# Design review of a nanobody against a bacterial ABM domain-containing protein

An arginine on a helix of the target, a bacterial ABM domain-containing protein, meets the starting nanobody through packing, hydrogen bonds and a salt bridge all at once. Around it lie leucines, a proline and side chains of both charges. All structures and binding effects described here are computed, not measured in a laboratory.

Target sequence: MTACFAVIFTSTRTEGDNGYAEAAERMDLLVREQPGFLGVESVRGADGVGITVSYWQSEAAILAWRQHPEHRLIQERGRLQWYSAFHTRVCKVEREYRFSL

Starting binder: EVQLLESGGGEVQPGGSLRLSCAASGFDFDDYFLSWYRQAPGKQREWVSVISSTVLTQYAESVKGRFTISRDNAKNTLYLQMSSLRAEDTAVYYCVRPPDDDEEEVNESDRYWGQGTLVTVKP

This is the structural model for those sequences.
Amino acid sequence: MTACFAVIFTSTRTEGDNGYAEAAERMDLLVREQPGFLGVESVRGADGVGITVSYWQSEAAILAWRQHPEHRLIQERGRLQWYSAFHTRVCKVEREYRFSL
Amino acid sequence: EVQLLESGGGEVQPGGSLRLSCAASGFDFDDYFLSWYRQAPGKQREWVSVISSTVLTQYAESVKGRFTISRDNAKNTLYLQMSSLRAEDTAVYYCVRPPDDDEEEVNESDRYWGQGTLVTVKP
Repeated sequence: MTACFAVIFTSTRTEGDNGYAEAAERMDLLVREQPGFLGVESVRGADGVGITVSYWQSEAAILAWRQHPEHRLIQERGRLQWYSAFHTRVCKVEREYRFSL
Repeated sequence: EVQLLESGGGEVQPGGSLRLSCAASGFDFDDYFLSWYRQAPGKQREWVSVISSTVLTQYAESVKGRFTISRDNAKNTLYLQMSSLRAEDTAVYYCVRPPDDDEEEVNESDRYWGQGTLVTVKP
């Protein structure tokens, strides 16, 4: 997969699930339907620190997803219940190299 | 000026129902998400529910299935229908306008709160 843009979301979770797992599954299904979506990778450590990188064809696609009404509602809930801190970076992918065994 | 005026609180027996209303003025009601919070005695404020400018909703796990948030844009009014009430639902309930999040940054100083309405669920 060749990506044009990446969105890096780094976050720290609060304690307890508080409906997070269900909401995350819903967002995973929904984002895959978005025009310009290319893929997503995500990890979260035991300390609650997580990194999610999503890949997009254009900045316009990133904006449309950020403004999606269901995503906005979930973003508000995240600020209120799920995250003690987060940071978002929008990046352009200039070079890519793959290696596999 | 943004004003949010809650009403409909009162005393109710366990298992009972109440409907809270919030009359809003001073902003374009149709353009904003709206939310309910509550604060039980001696506890921190907790988020209860949010509704988008349309009909999308989210609920705290503690109230899911028992509370229904709704809005009437023609009347600039937000509602919370509460049913199957329990003692732990006793709290002051607040109508809240979250910040506008159409921008790249969310400004928390743009979050507005009503005065609150008391709901007491008798033991």

Numbering runs sequentially along each chain and follows no antibody scheme. The arginine is target R77, reached by the binder's CDR2 and framework. CDR1 and CDR2 cover target L73, while the acidic CDR3 faces target R66, R72 and R79. Each step makes one swap in the working design, the best binder so far.

Step 1. Introducing R111→V in CDR3 is predicted to lower binding sharply. The arginine forms a salt bridge with target E76, despite lying near the like charge of target R79. With valine, the binder has no reliable modelled position on the target, which suggests that the bridge outweighs any repulsion. R111 stays.

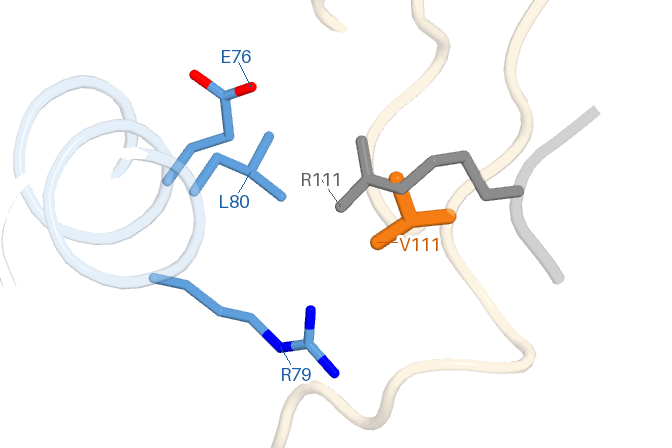
R111→V beside target E76, R79 and L80, with the old side chain gray, the new one orange and target residues blue. Dashes in these pictures mark polar contacts in a single prediction; the text counts only contacts that most of the models share.

Step 2. V50→I in CDR2 is worth a look, because it improves predicted binding. Valine rests against target L73, and isoleucine, one carbon larger, also reaches target E76. Fuller packing here seems to repay the loss of packing between binder Q58 and target R77, and between binder P98 and target E76. I50 joins the working design.

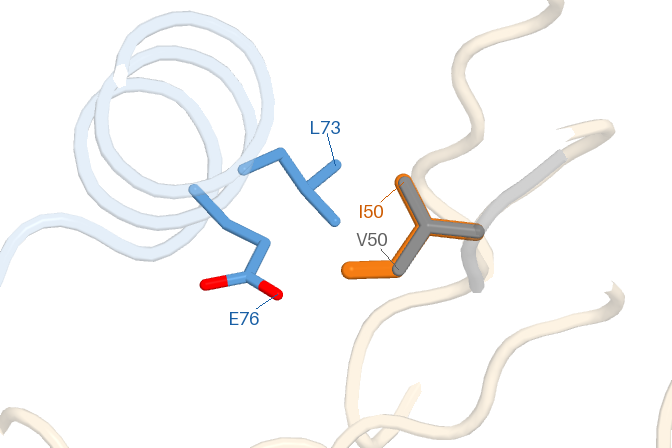
V50→I with target L73 and E76.

Step 3. Put simply, L56→Y in CDR2 is expected to make the binder stick more tightly. Leucine touches target P69 and E70, while tyrosine extends to H68 and L73 as well. Its broad ring probably covers the start of this helix better. Binder F33 also gains contact with target P69, and binder Q58 again lies against target R77. Y56 is carried forward.

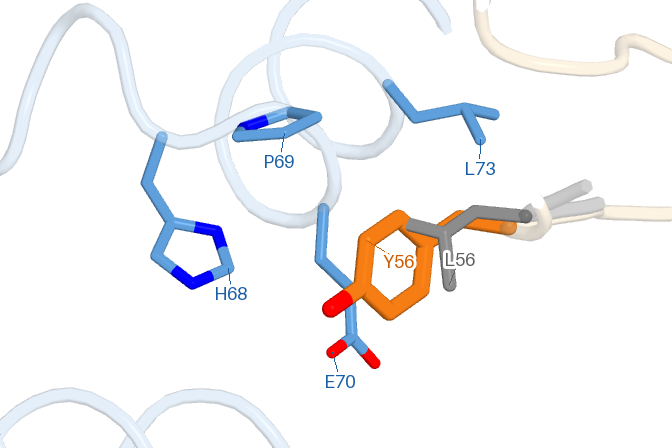
L56→Y with target H68, P69, E70 and L73.

Step 4. The binder bearing R111→I in CDR3 falls far below the working design in predicted binding. The salt bridge to target E76 is lost, and the complex cannot be modelled with confidence. A larger hydrophobic group than valine appears no substitute for the charge, so the swap is dropped.

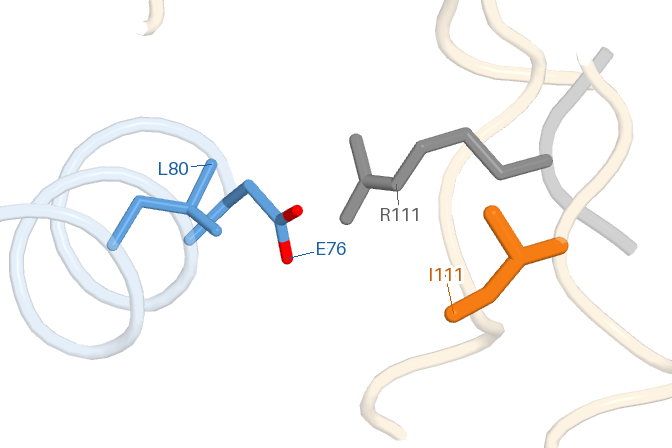
R111→I with target E76 and L80.

Step 5. Swapped into the working design, S109→K in CDR3 leaves computed binding about the same. Neither serine nor lysine makes lasting contact with the target, so the added charge apparently finds no partner. S109 stays.

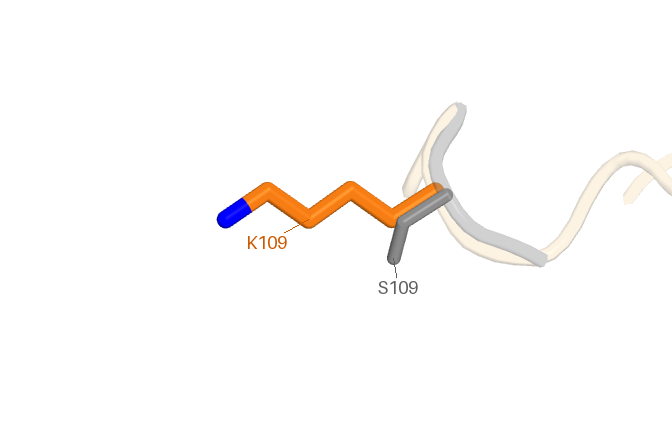
S109→K, with no target residue near enough to draw.

Step 6. Against the working design, the CDR2 variant Q58→D is judged far worse in predicted binding. Glutamine lies against target L73, I74 and R77 and hydrogen-bonds to R77. Aspartate forms a salt bridge with that arginine but no longer reaches I74. The ion pair probably cannot repay both the lost packing and the cost of placing a charge beside hydrophobic residues. Q58 stays.

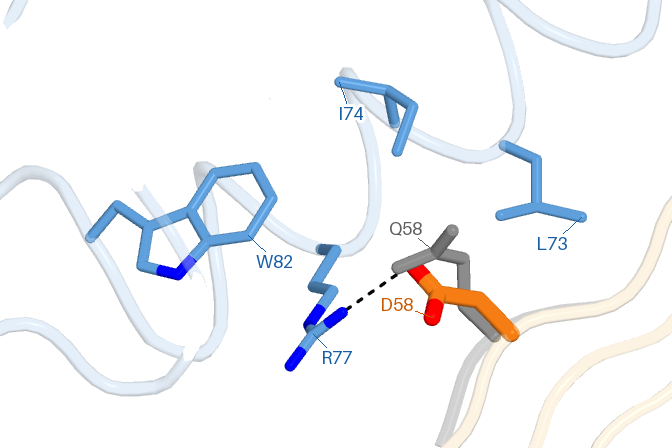
Q58→D with target L73, I74, R77 and W82.

Step 7. Introducing R111→N in CDR3 is predicted to weaken binding greatly. Asparagine is polar but short and neutral, so it cannot reproduce the salt bridge to target E76, and the binder's placement again becomes uncertain. Together with valine and isoleucine, it points to a need for arginine's charge, reach or both. R111 is retained.

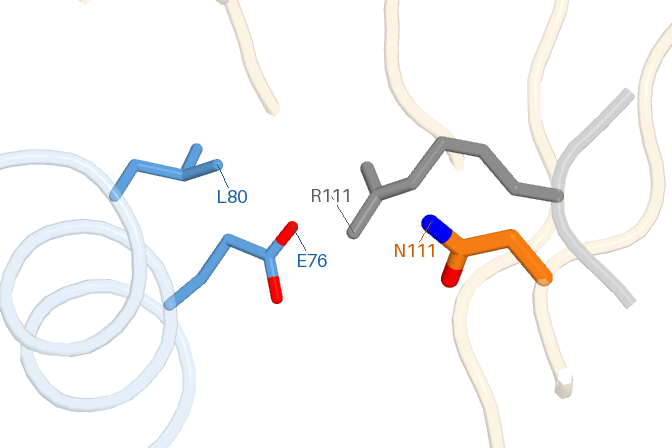
R111→N with target E76 and L80.

Step 8. V106→D in CDR3 is worth a look, because it impairs modelled binding. Valine leans on target R79, whereas aspartate holds no stable contact. Binder D101 also loses its packing on target R72 and its salt bridges to R72 and R79. Binder D100 gains a backbone hydrogen bond to target R72, and binder E103 a salt bridge to target R66. Another negative charge may push this already acidic loop into a less useful shape. V106 stays.

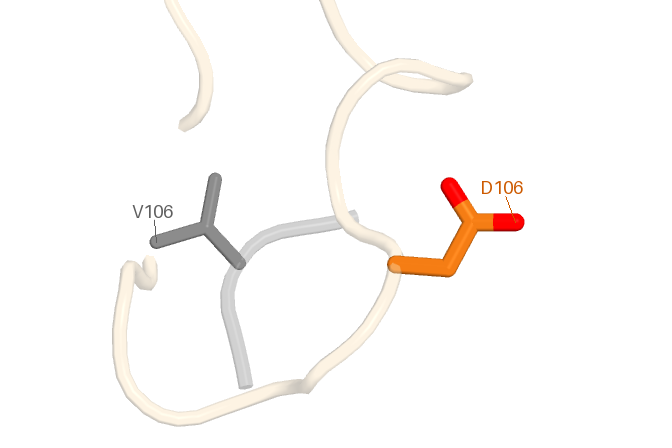
V106→D, with the old binder laid onto the new pose and no target residue near enough to draw.

Step 9. Put simply, S52→L in CDR2 is expected to make the binder stick far less tightly. Serine fits against target L73, while leucine meets target P69 instead. Binder F33, Y56 and D101 lose packing on target P69, H68 and R72, respectively. The larger side chain seems to disturb a close fit, and S52 stays.

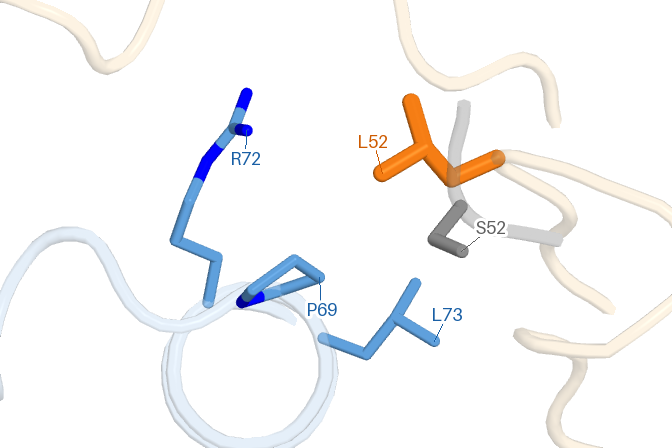
S52→L with target P69, R72 and L73.

Step 10. The binder bearing F33→P in CDR1 is predicted to perform much like the working design. Phenylalanine covers target P69, R72 and L73, while proline only grazes L73. The contacts do not explain why losing the ring costs so little. F33 stays.

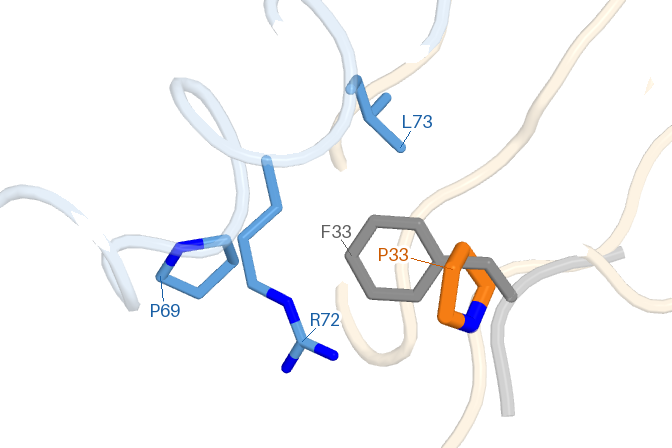
F33→P with target P69, R72 and L73.

Step 11. Swapped into the working design, S52→W in CDR2 impairs computed binding. Like leucine, tryptophan trades target L73 for P69. Binder F33 loses target P69, and binder D101 loses its packing on target R72 and its salt bridge to target R79. Both swaps suggest limited room, though size alone does not explain why tryptophan costs less. S52 is retained.

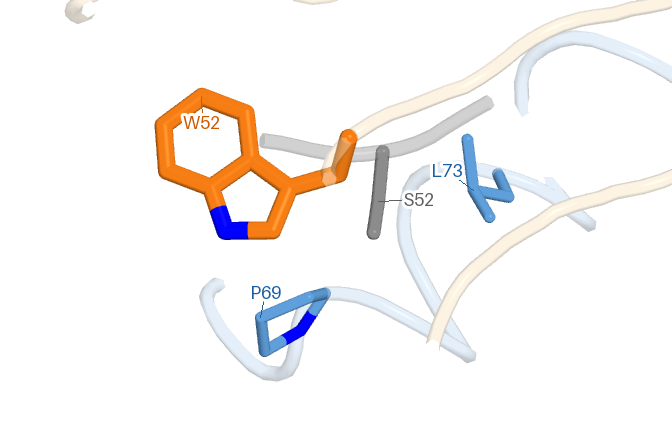
S52→W with target P69 and L73.

Step 12. Against the working design, the CDR2 variant Y56→R is judged far worse in predicted binding. Arginine touches target E70 and forms a salt bridge with it, but gives up tyrosine's contacts with target H68, P69 and L73. Binder F33 also loses target P69. Across leucine, tyrosine and arginine, this patch appears to reward broad packing over charge pairing. Y56 stays.

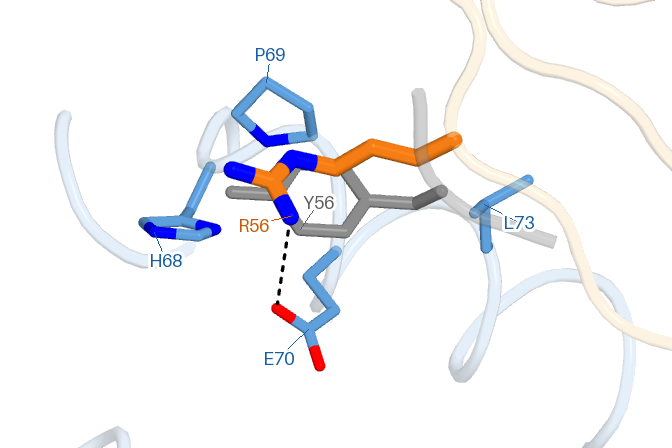
Y56→R with target H68, P69, E70 and L73.

Step 13. Introducing Y59→F in CDR2 is predicted to leave binding essentially intact. Both residues make a backbone hydrogen bond to target R77, so the tyrosine hydroxyl seems dispensable. Binder E103 loses its backbone hydrogen bond to target R66 at no evident cost. Y59 stays.

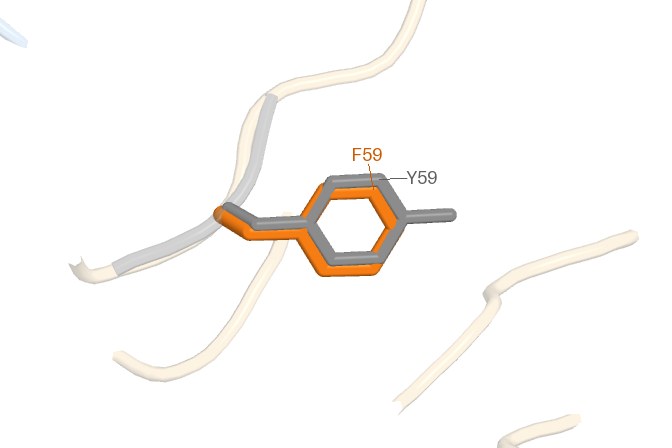
Y59→F, with no target residue near enough to draw.

Step 14. D102→E in CDR3 is worth a look, because it hardly moves modelled binding. The longer acid keeps the backbone hydrogen bond to target R66, although binder E103 loses its own. Side-chain length seems to matter little between these two acids, and D102 stays.

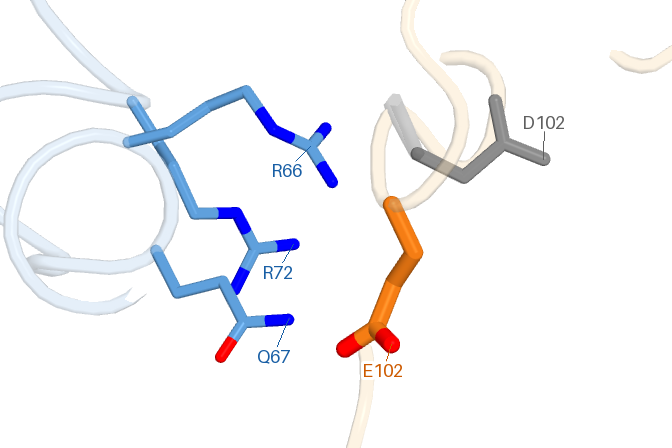
D102→E with target R66, Q67 and R72.

Step 15. Put simply, E104→A in CDR3 is expected to leave the binder sticking much as before. Glutamate and alanine both merely brush target R66, so this negative charge probably adds little despite the nearby arginine. E104 stays.

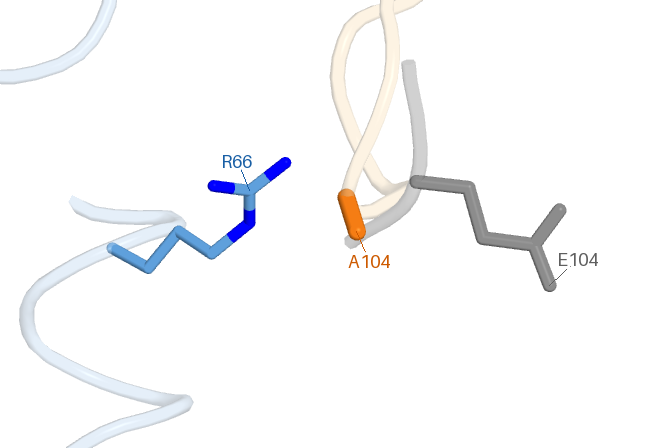
E104→A with target R66.

Step 16. The binder bearing T57→Y in CDR2 roughly matches the working design in predicted binding. Either residue makes only glancing contact with target L73. Unlike the ring at neighbouring binder position 56, this one apparently finds no extra surface to cover. T57 stays.

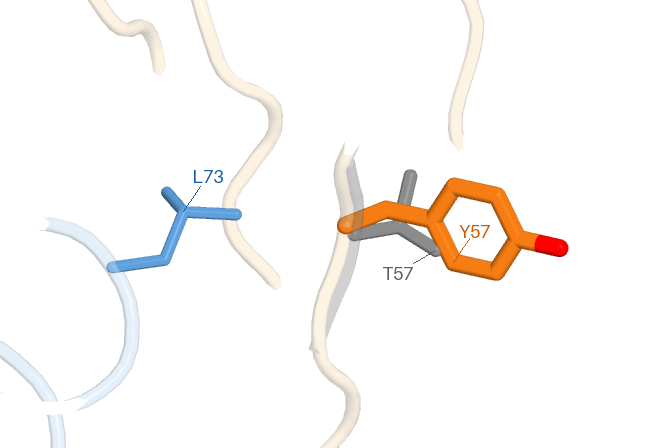
T57→Y with target L73.

Step 17. Swapped into the working design, E103→S in CDR3 does not appreciably alter computed binding. Serine preserves the backbone hydrogen bond to target R66, an interaction that seems to need neither glutamate's length nor its charge. E103 stays.

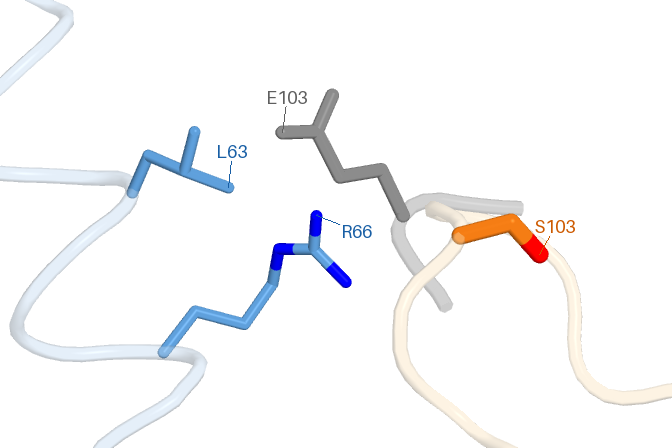
E103→S with target L63 and R66.

Step 18. Against the working design, the CDR2 variant I50→M is judged better in predicted binding. Methionine keeps isoleucine's contacts with target L73 and E76 and extends to R77. Binder F33 shifts from target P69 and R72 to E76, and binder D101 stops packing against target R72. From valine through isoleucine to methionine, reaching more of the helix seems to help. M50 is carried forward.

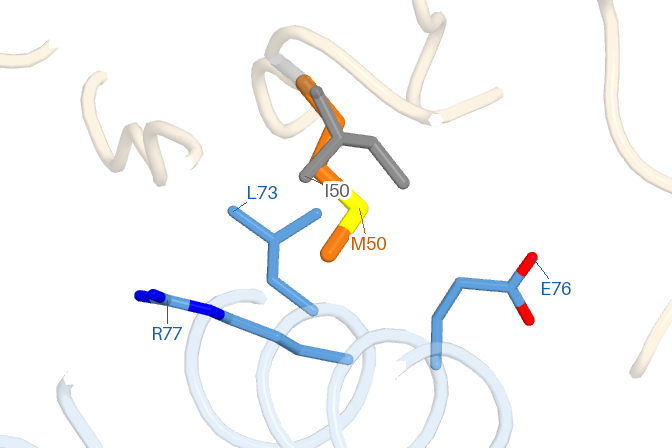
I50→M with target L73, E76 and R77.

The best design overall carries V50→M and L56→Y. Its predicted binding is far better than that of the starting binder, and its interface is modelled with confidence.

Final binder: EVQLLESGGGEVQPGGSLRLSCAASGFDFDDYFLSWYRQAPGKQREWVSMISSTVYTQYAESVKGRFTISRDNAKNTLYLQMSSLRAEDTAVYYCVRPPDDDEEEVNESDRYWGQGTLVTVKP

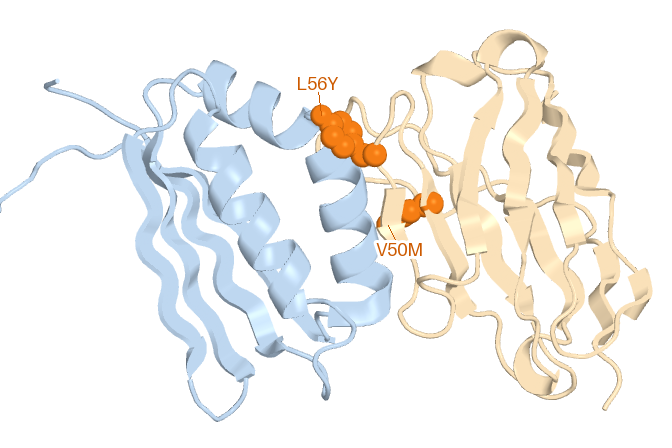
The whole final complex, with the target pale blue, the binder pale orange and the changed side chains, M50 and Y56, as orange spheres.

The predictions favor a binder whose CDR2 packs closely along the target from H68 to R77. That means a long, flexible hydrophobic side chain at binder position 50, a small residue at 52, an aromatic ring at 56 and a neutral hydrogen-bonding glutamine at 58. In CDR3, they favor R111 paired with target E76, and valine over aspartate at 106.

The framework also carries part of the modelled interface, though no step tests it. Binder Y37 and W47 cover target L80, binder E61 pairs with target R77, and binder K64 pairs with target E22. The single swaps tried at binder positions 33, 57, 59, 102, 103, 104 and 109 make little predicted difference.

The predictions argue against bulk at binder position 52, shorter neutral residues at 111 and another acid at 106. They also disfavor trading packing for a salt bridge at 56 or 58, even though the target offers an opposite charge beside each.